The target is the bacterial large ribosomal subunit protein uL29: MKKEEIKELSIQELTAQIEAAEKAYRELKVAHAISPVDNPAKITKDRREIARLKTVLRQKEIAAAKEAASEVK

The starting design is an antibody Fv: VH: QVQLQQSRAELARPGASVKMSCKASGYTFTSHAMQWVKQRPGQALEWIGYIIPSNGSTKNNQKFKDKATLTADKSSSTAYMQLSSLTSDDSAVYYCARDWGFADYWGQGTTLTVSS VL: DIVLTQSPAILSVTPGDSVSLSCRASQSVSDRLHWYQQRSHESPRLLITYASILVSGIPSRFSGNGSGTDFTLNINSVETEDFGMYFCQQSSSLPYTFGGGTKLEIK

This is the structural model for those sequences.
Amino acid sequence: MKKEEIKELSIQELTAQIEAAEKAYRELKVAHAISPVDNPAKITKDRREIARLKTVLRQKEIAAAKEAASEVK
Amino acid sequence: QVQLQQSRAELARPGASVKMSCKASGYTFTSHAMQWVKQRPGQALEWIGYIIPSNGSTKNNQKFKDKATLTADKSSSTAYMQLSSLTSDDSAVYYCARDWGFADYWGQGTTLTVSS
Amino acid sequence: DIVLTQSPAILSVTPGDSVSLSCRASQSVSDRLHWYQQRSHESPRLLITYASILVSGIPSRFSGNGSGTDFTLNINSVETEDFGMYFCQQSSSLPYTFGGGTKLEIK
């Protein structure tokens, strides 16, 4: 997923995507342990993508909290 | 100022359906999710689900997956919740709340009474 | 589902007392824990977000702390308008869940 597309996602959309990605990652790891596949790089790539999503989610959460604390005149 | 105005109290019979509304003003309706929360008298809050108005996507608490249907109308800045197959357990106050990871603004609540 | 357990269920105090309300999660929610006040016959009102961030317009006598599974809402020098119900809510995972509440009542 492109960085620009990720930035447009809401906190709720990011939370849902992270949950789905973590489920798929757990399933991939189980499949690999049962029948090791030729592409261990996919495990690393999927882990890195989850980390990216979590970083963007946290940035949005911090911004939302700052908005709640610092509004209004 | 952000305001969430909910529809009037409802009186319904068992087995019926009701659809209640939550009209948002004072912010860009599509910038936040809208969540729905149930509170029976003297009891804690229960999360029903939320809708993302920009694309109509929803997430429901599994407890309510066959009970509550969430929709939104961007042109009127209004979120809706339909409750189906009503029973006495559905008698409660229902709140809409703007969701940004937390619920910063709440509607005044819509009271539903289900009686035979 | 993440269970939030609030204690005590009822807290009876005199205006001017300082109190602490507890919320304990069944598993870590990081700092994704929020506090609401609900006065009689009113909608809930957000007080604290992300465990410790005071919402604009909320009096500074309210504060929150904690992370992971143990969280506290503090009210320094309770005022008469503070009586009512207090709920914690987590946003770490779906479904969002609420604690059972603590009723703050006049002694």

Numbering runs sequentially along each chain. Binder residues carry the prefix VH or VL, and unprefixed residues belong to the target. All structures and binding changes come from computation, with nothing measured in a laboratory.

The Fv spans two helical stretches. On the first, VH CDR-H2 and Asp99 meet Gln12 and Glu13. On the second, VL CDR-L1 pairs charges with Arg58 and Glu61, while CDR-H3 and CDR-L2 cover Ala64, Ala65 and Ala68. Each variant is built on the best design so far and compared with it.

How does VH p.Tyr50Leu bind compared with the starting design?

Prediction: Far more weakly. This CDR-H2 tyrosine rests against Gln12 and hydrogen-bonds to its backbone. Leucine has neither the ring nor the hydroxyl, which may be why the variant cannot be placed reliably on the target.

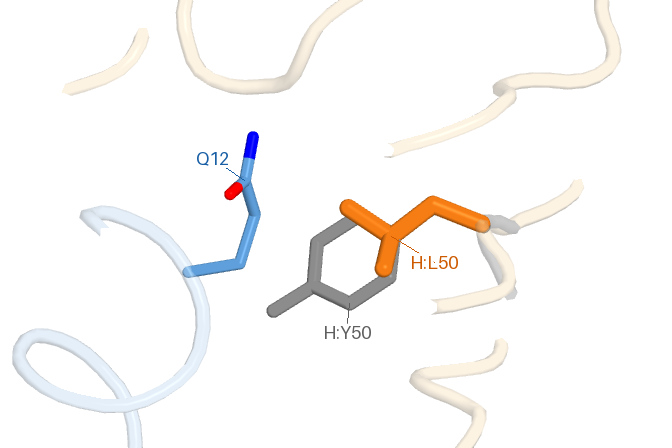
VH p.Tyr50Leu overlaid on the earlier pose at Gln12, with the old side chain gray, the new one orange and the target blue. These views use one predicted model apiece and draw its polar contacts as dashes; some don't hold up in repeat predictions, and the text doesn't count them.

After VH p.Phe102Arg + VL p.Ile53Leu + VL p.Leu94Asn, does the Fv bind more or less avidly?

Prediction: Much less avidly, it seems, and its position becomes uncertain. VH Phe102 in CDR-H3 covers Ala64 and Ala68, whereas VL Ile53 only grazes Ala65 and Ala69, and VL Leu94 grazes Glu19. A charge against alanines is the likeliest culprit, though the changes are not separated.

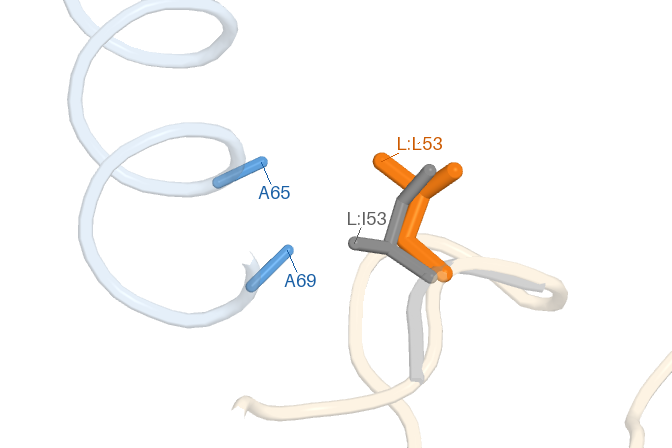
VL p.Ile53Leu overlaid on the earlier pose near Ala65 and Ala69.

Suppose VH p.Ile52Tyr were introduced. What would happen to binding?

Prediction: It would probably weaken sharply. The CDR-H2 isoleucine lies against Glu13. No trustworthy arrangement emerges with tyrosine, whose long, rigid ring may not fit there.

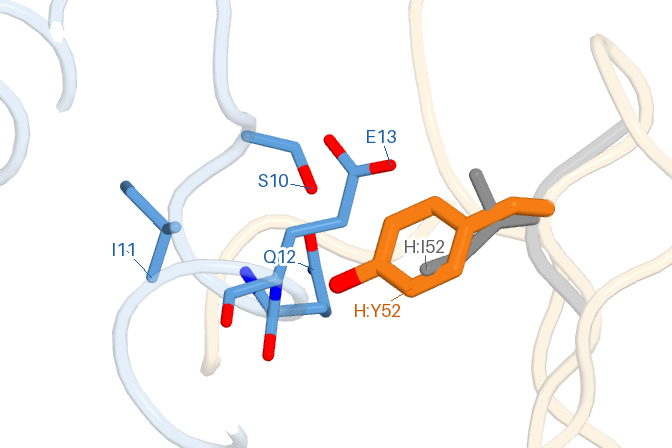
VH p.Ile52Tyr overlaid on the earlier pose near Ser10, Ile11, Gln12 and Glu13.

Is VL p.Arg32Tyr neutral for binding?

Prediction: No, it is strongly detrimental. This CDR-L1 arginine leans on Glu61 and forms a salt bridge with it, despite the like charge of nearby Arg58. Tyrosine removes both attraction and repulsion, and the resulting placement is unreliable, suggesting that the attraction matters more.

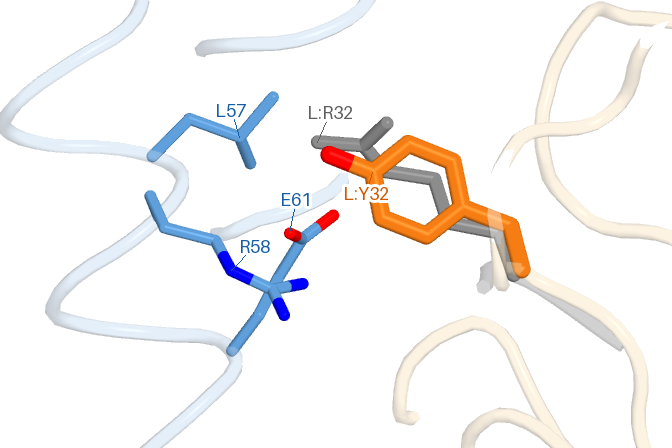
VL p.Arg32Tyr overlaid on the earlier pose near Leu57, Arg58 and Glu61.

Is binding gained or reduced with VH p.Phe102Met?

Prediction: Reduced. Methionine stays hydrophobic, but a flexible chain probably covers Ala64 and Ala68 less well than a flat ring. Where this variant sits is unclear.

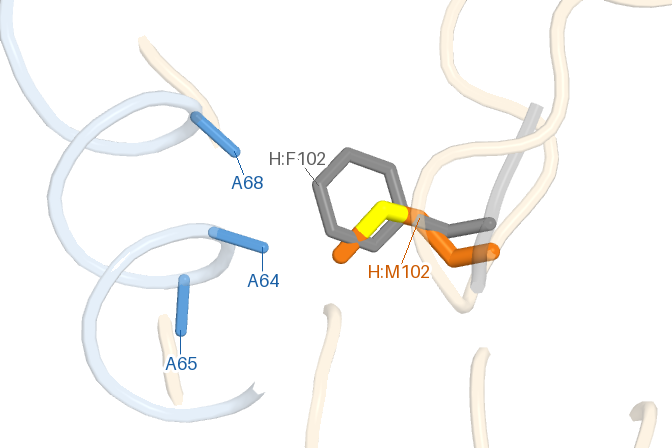
VH p.Phe102Met with Ala64, Ala65 and Ala68.

What is the verdict on VH p.Asp99Glu + VH p.Phe102Glu + VL p.Tyr50Gly: tighter, looser or the same?

Prediction: Much looser, with no dependable binding mode. The changes lengthen a CDR-H3 residue that hydrogen-bonds to Gln12, put a charge at the alanine patch, and remove the CDR-L2 ring lying over Glu61 and Ala65. Any of them could contribute.

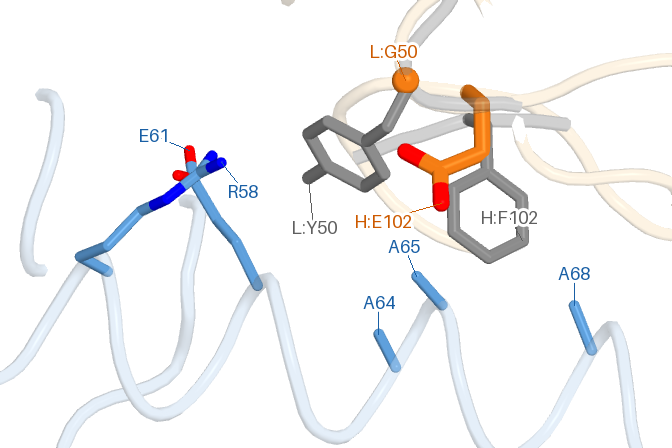
VH p.Phe102Glu and VL p.Tyr50Gly overlaid on the earlier pose near Arg58, Glu61, Ala64, Ala65 and Ala68.

How does VL p.Tyr50Arg bind compared with the best design so far?

Prediction: Far more weakly. Arginine could in principle pair with Glu61, but the model finds no convincing fit. It may replace the ring poorly over Ala65, and it adds positive charge near Arg58.

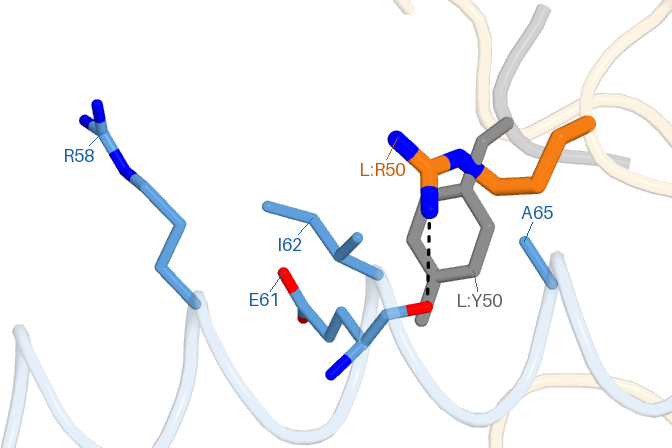
VL p.Tyr50Arg with Arg58, Glu61, Ile62 and Ala65.

After VL p.Ser56Ile, is binding more or less avid?

Prediction: Less avid, it seems. This CDR-L2 position keeps its backbone hydrogen bond with Ala68 and its contact with Glu71, and isoleucine also reaches Ser70. The contacts do not explain the decline, though a hydrophobic branch may suit this polar loop poorly.

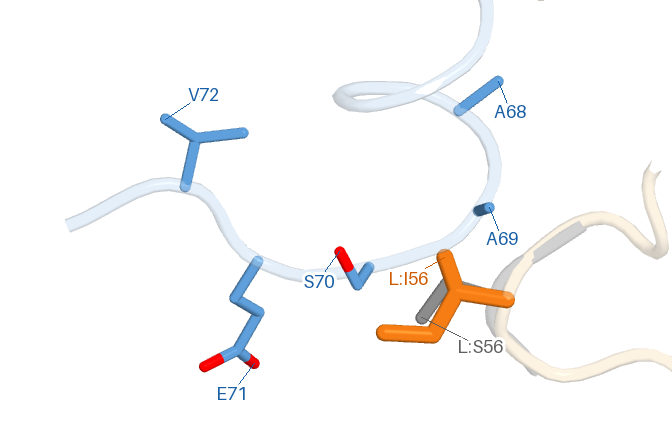
VL p.Ser56Ile with Ala68, Ala69, Ser70, Glu71 and Val72.

Suppose VH p.Asn55Thr + VH p.Asp99Ile + VH p.Phe102Lys were introduced. What would follow?

Prediction: Binding would probably weaken greatly, leaving the Fv's position in doubt. The side chains that hydrogen-bond to Glu13 (VH Asn55) and Gln12 (VH Asp99) are both replaced, and lysine takes the ring's place at the alanines. No single change can be blamed.

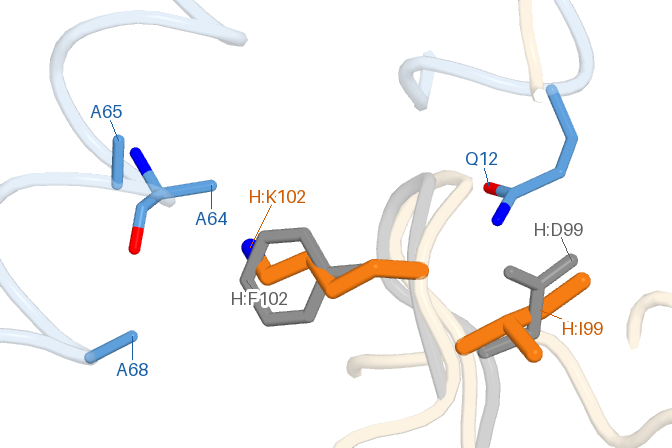
VH p.Phe102Lys and VH p.Asp99Ile overlaid on the earlier pose near Gln12, Ala64, Ala65 and Ala68.

Is VL p.Tyr50Asn a neutral change?

Prediction: No, it is highly detrimental, and no clear docking results. Short, polar asparagine is unlikely to span Glu61 and Ala65. Taken with the arginine variant, this suggests that the site values the ring's broad surface.

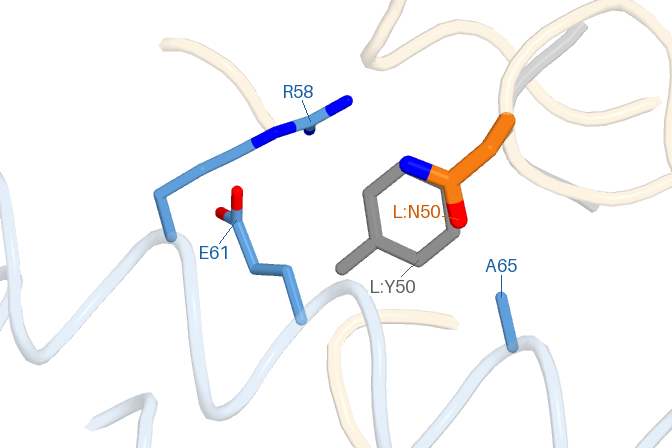
VL p.Tyr50Asn with Arg58, Glu61 and Ala65.

Is binding gained or reduced with VH p.Trp100Gln?

Prediction: Gained, and this becomes the best design so far. The CDR-H3 tryptophan touches Ala64 and Glu67, while glutamine keeps only Ala64. Elsewhere, VH Ser54 gains a hydrogen bond to Glu13, VH Lys59 a salt bridge with Glu19, and VL Ser56 a contact with Ala69. VL Arg32 loses its packing against Glu61 but keeps the salt bridge. Shedding bulk may let the Fv settle better across both helices.

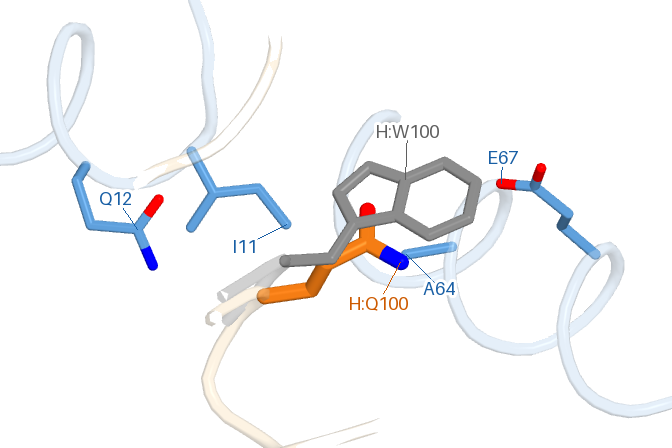
VH p.Trp100Gln with Ile11, Gln12, Ala64 and Glu67.

With VH Gln100 carried forward, is VH p.Tyr50Lys tighter, looser or the same?

Prediction: Much looser, with an unresolved placement. The tyrosine now rests on Gln12 without its earlier hydrogen bond. Since both leucine and lysine fare badly, the ring itself is probably what counts.

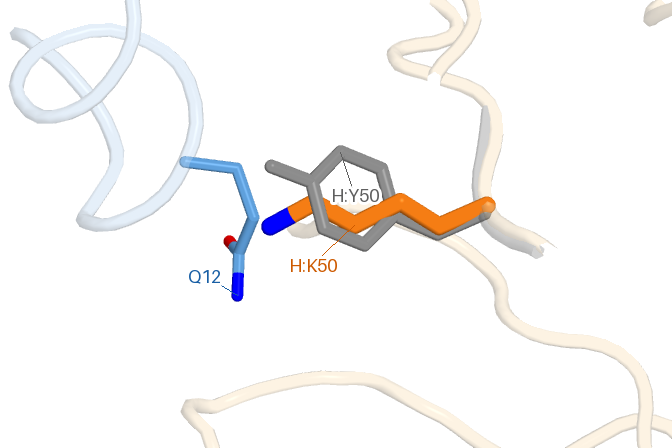
VH p.Tyr50Lys overlaid on the earlier pose at Gln12.

How does VH p.Phe102Asp bind compared with the best design so far?

Prediction: Far more weakly, with no reliable orientation. Aspartate removes the cover over Ala64 and Ala68, whose methyl groups offer a charge nothing to pair with. Every variant with a charge here fares very badly, and this one isolates the change.

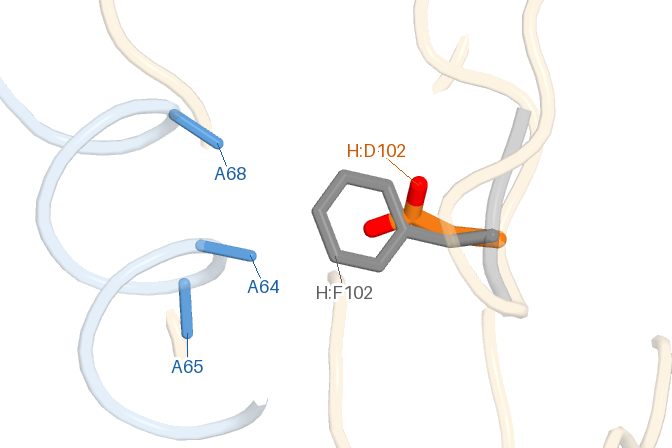
VH p.Phe102Asp overlaid on the earlier pose near Ala64, Ala65 and Ala68.

After VL p.Arg32Asn, does the Fv bind more or less avidly?

Prediction: Much less avidly, it seems, and the complex is poorly defined. Like tyrosine, asparagine cannot form the salt bridge with Glu61, again pointing to a need for positive charge.

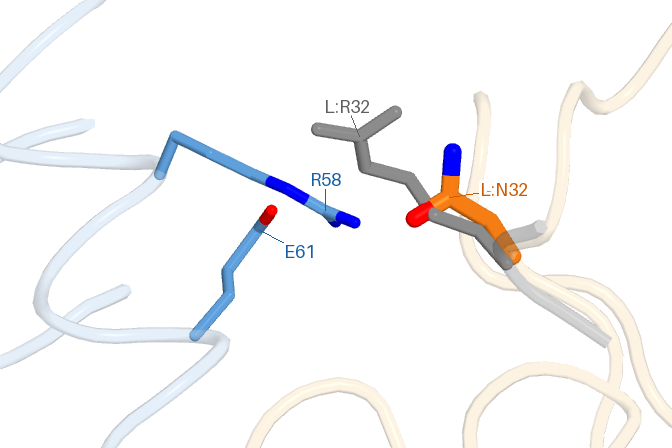
VL p.Arg32Asn overlaid on the earlier pose near Arg58 and Glu61.

Suppose VH p.Ser31Tyr + VH p.Tyr50Leu + VL p.Tyr50Asn were introduced. What would happen?

Prediction: Binding would probably fall steeply, with no credible pose. VH Ser31 in CDR-H1 only brushes Ser10. The other two changes remove the rings at Gln12 and at Glu61 and Ala65, and each is very damaging alone, so little can be learned about the new tyrosine.

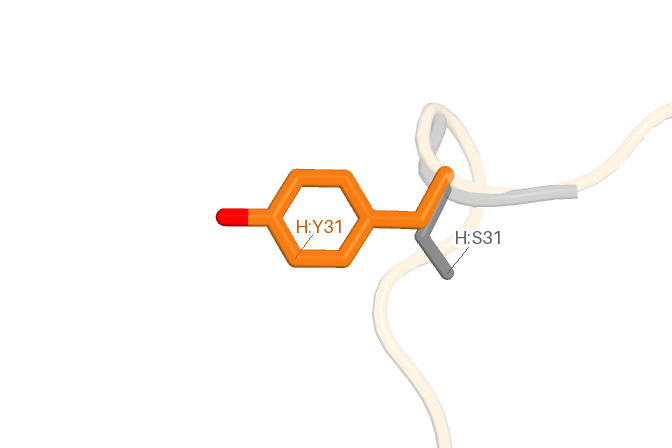
VH p.Ser31Tyr, with no target residue close enough to be drawn.

Is VL p.Leu54Ile + VL p.Ser56Gly + VL p.Tyr96Arg neutral for binding?

Prediction: No, it is detrimental. VL positions 54 and 96 still only skim Ala69 and Gln12, respectively. VL Ser56 by now hydrogen-bonds to Glu71 and the Ser70 backbone. Glycine loses both bonds, though its backbone bonds with Ala68 and Ala69, and VH Tyr105 picks up Glu71. The lost serine bonds are a plausible cause, but the other changes may share responsibility.

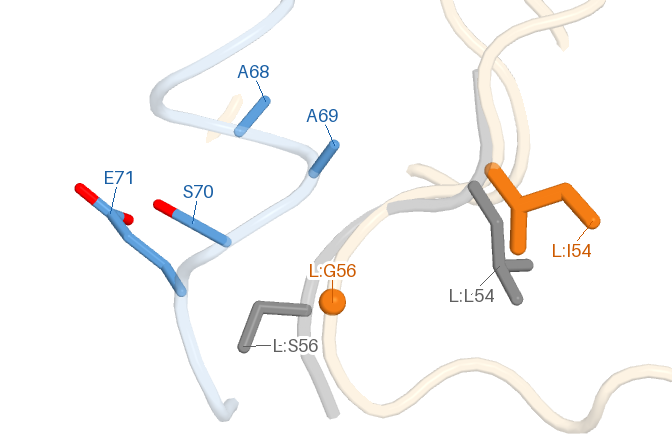
VL p.Ser56Gly and VL p.Leu54Ile with Ala68, Ala69, Ser70 and Glu71.

Is binding gained or reduced with VL p.Leu54Arg?

Prediction: Neither; it is about the same, so the change is not kept. Both side chains have only a marginal contact with Ala69. VL Ile53 gains packing against Ala65 while VL Ser56 loses it against Ala69. This CDR-L2 position seems peripheral enough to tolerate a charge.

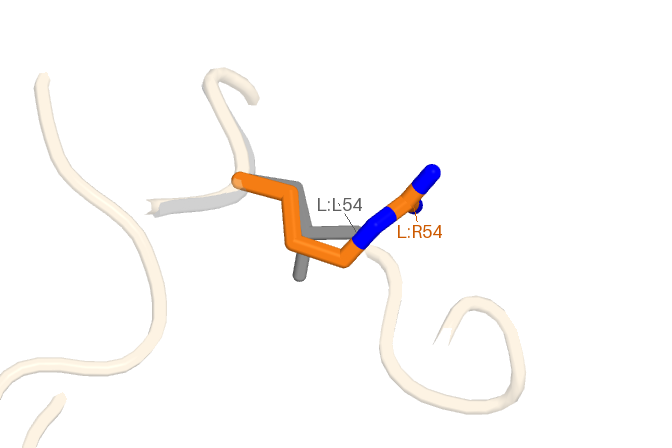
VL p.Leu54Arg, with no target residue near enough to be drawn.

What is the verdict on VH p.Ile52Leu + VH p.Asp99Leu + VL p.Val55Ser: tighter, looser or the same?

Prediction: Tighter, and all three are kept. VH Leu52 stays against Glu13 but gives up the contact isoleucine had acquired with Gln12. VH Leu99 replaces hydrogen bonds to Gln12 with packing. VL Ser55 turns a glancing touch into a hydrogen bond to the Ala68 backbone.

Elsewhere, VL Arg32 lies against Glu61 again, and in CDR-L3, VL Ser93 hydrogen-bonds to Glu19 and VL Leu94 meets Ala16. The contacts of VH Ala33 with Gln12, VH Ser54 with Glu13 and VH Lys59 with Glu19 disappear. The grip on the first helix seems to shift toward VL, but no one change can take the credit.

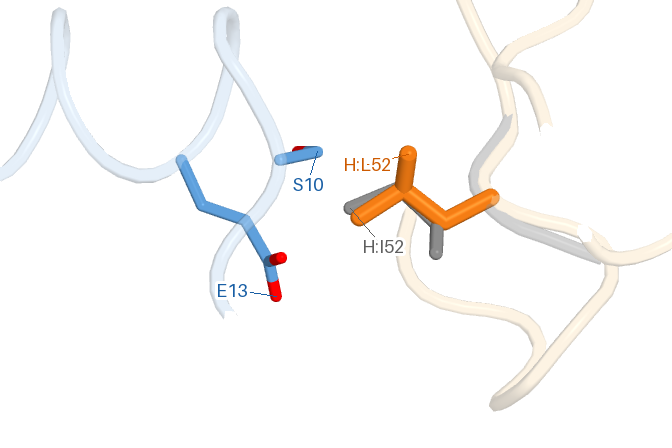
VH p.Ile52Leu near Ser10 and Glu13, with the old binder overlaid on the new pose.

The best design overall carries VH p.Ile52Leu + VH p.Asp99Leu + VH p.Trp100Gln + VL p.Val55Ser. It is predicted to bind far better than the start, with moderate confidence in the modelled interface.

Its sequence is: VH: QVQLQQSRAELARPGASVKMSCKASGYTFTSHAMQWVKQRPGQALEWIGYILPSNGSTKNNQKFKDKATLTADKSSSTAYMQLSSLTSDDSAVYYCARLQGFADYWGQGTTLTVSS VL: DIVLTQSPAILSVTPGDSVSLSCRASQSVSDRLHWYQQRSHESPRLLITYASILSSGIPSRFSGNGSGTDFTLNINSVETEDFGMYFCQQSSSLPYTFGGGTKLEIK

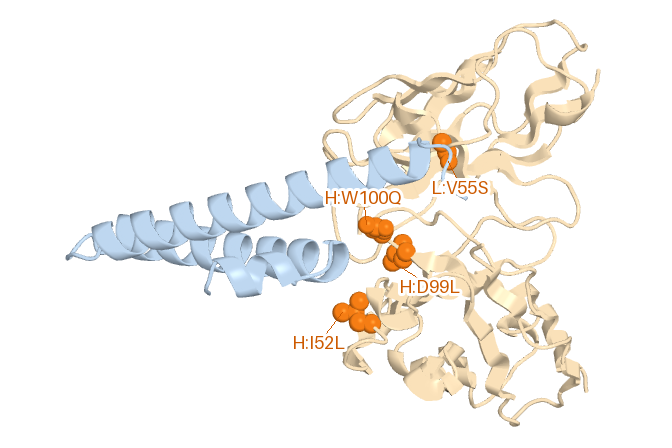
The whole final complex, with the target pale blue, the binder pale orange and side chains that differ from the start as orange spheres.

For this target, the predictions favor three aromatic rings: VH Tyr50 against Gln12, VH Phe102 over Ala64, Ala65 and Ala68, and VL Tyr50 across Glu61 and Ala65. They also favor the positive charge of VL Arg32 at Glu61. Beside it, VL Asp31 pairs with Arg58, although that residue is never varied.

Around these anchors, they prefer glutamine to tryptophan at VH 100 and serine at VL 56, where the target's helix gives way to a loop. Leucines at VH 52 and 99 and serine at VL 55 are supported only as a set. The changes to avoid are replacing an anchoring ring, putting a charge against the alanine patch, removing the salt bridge to Glu61, and placing a bulky ring at VH 52.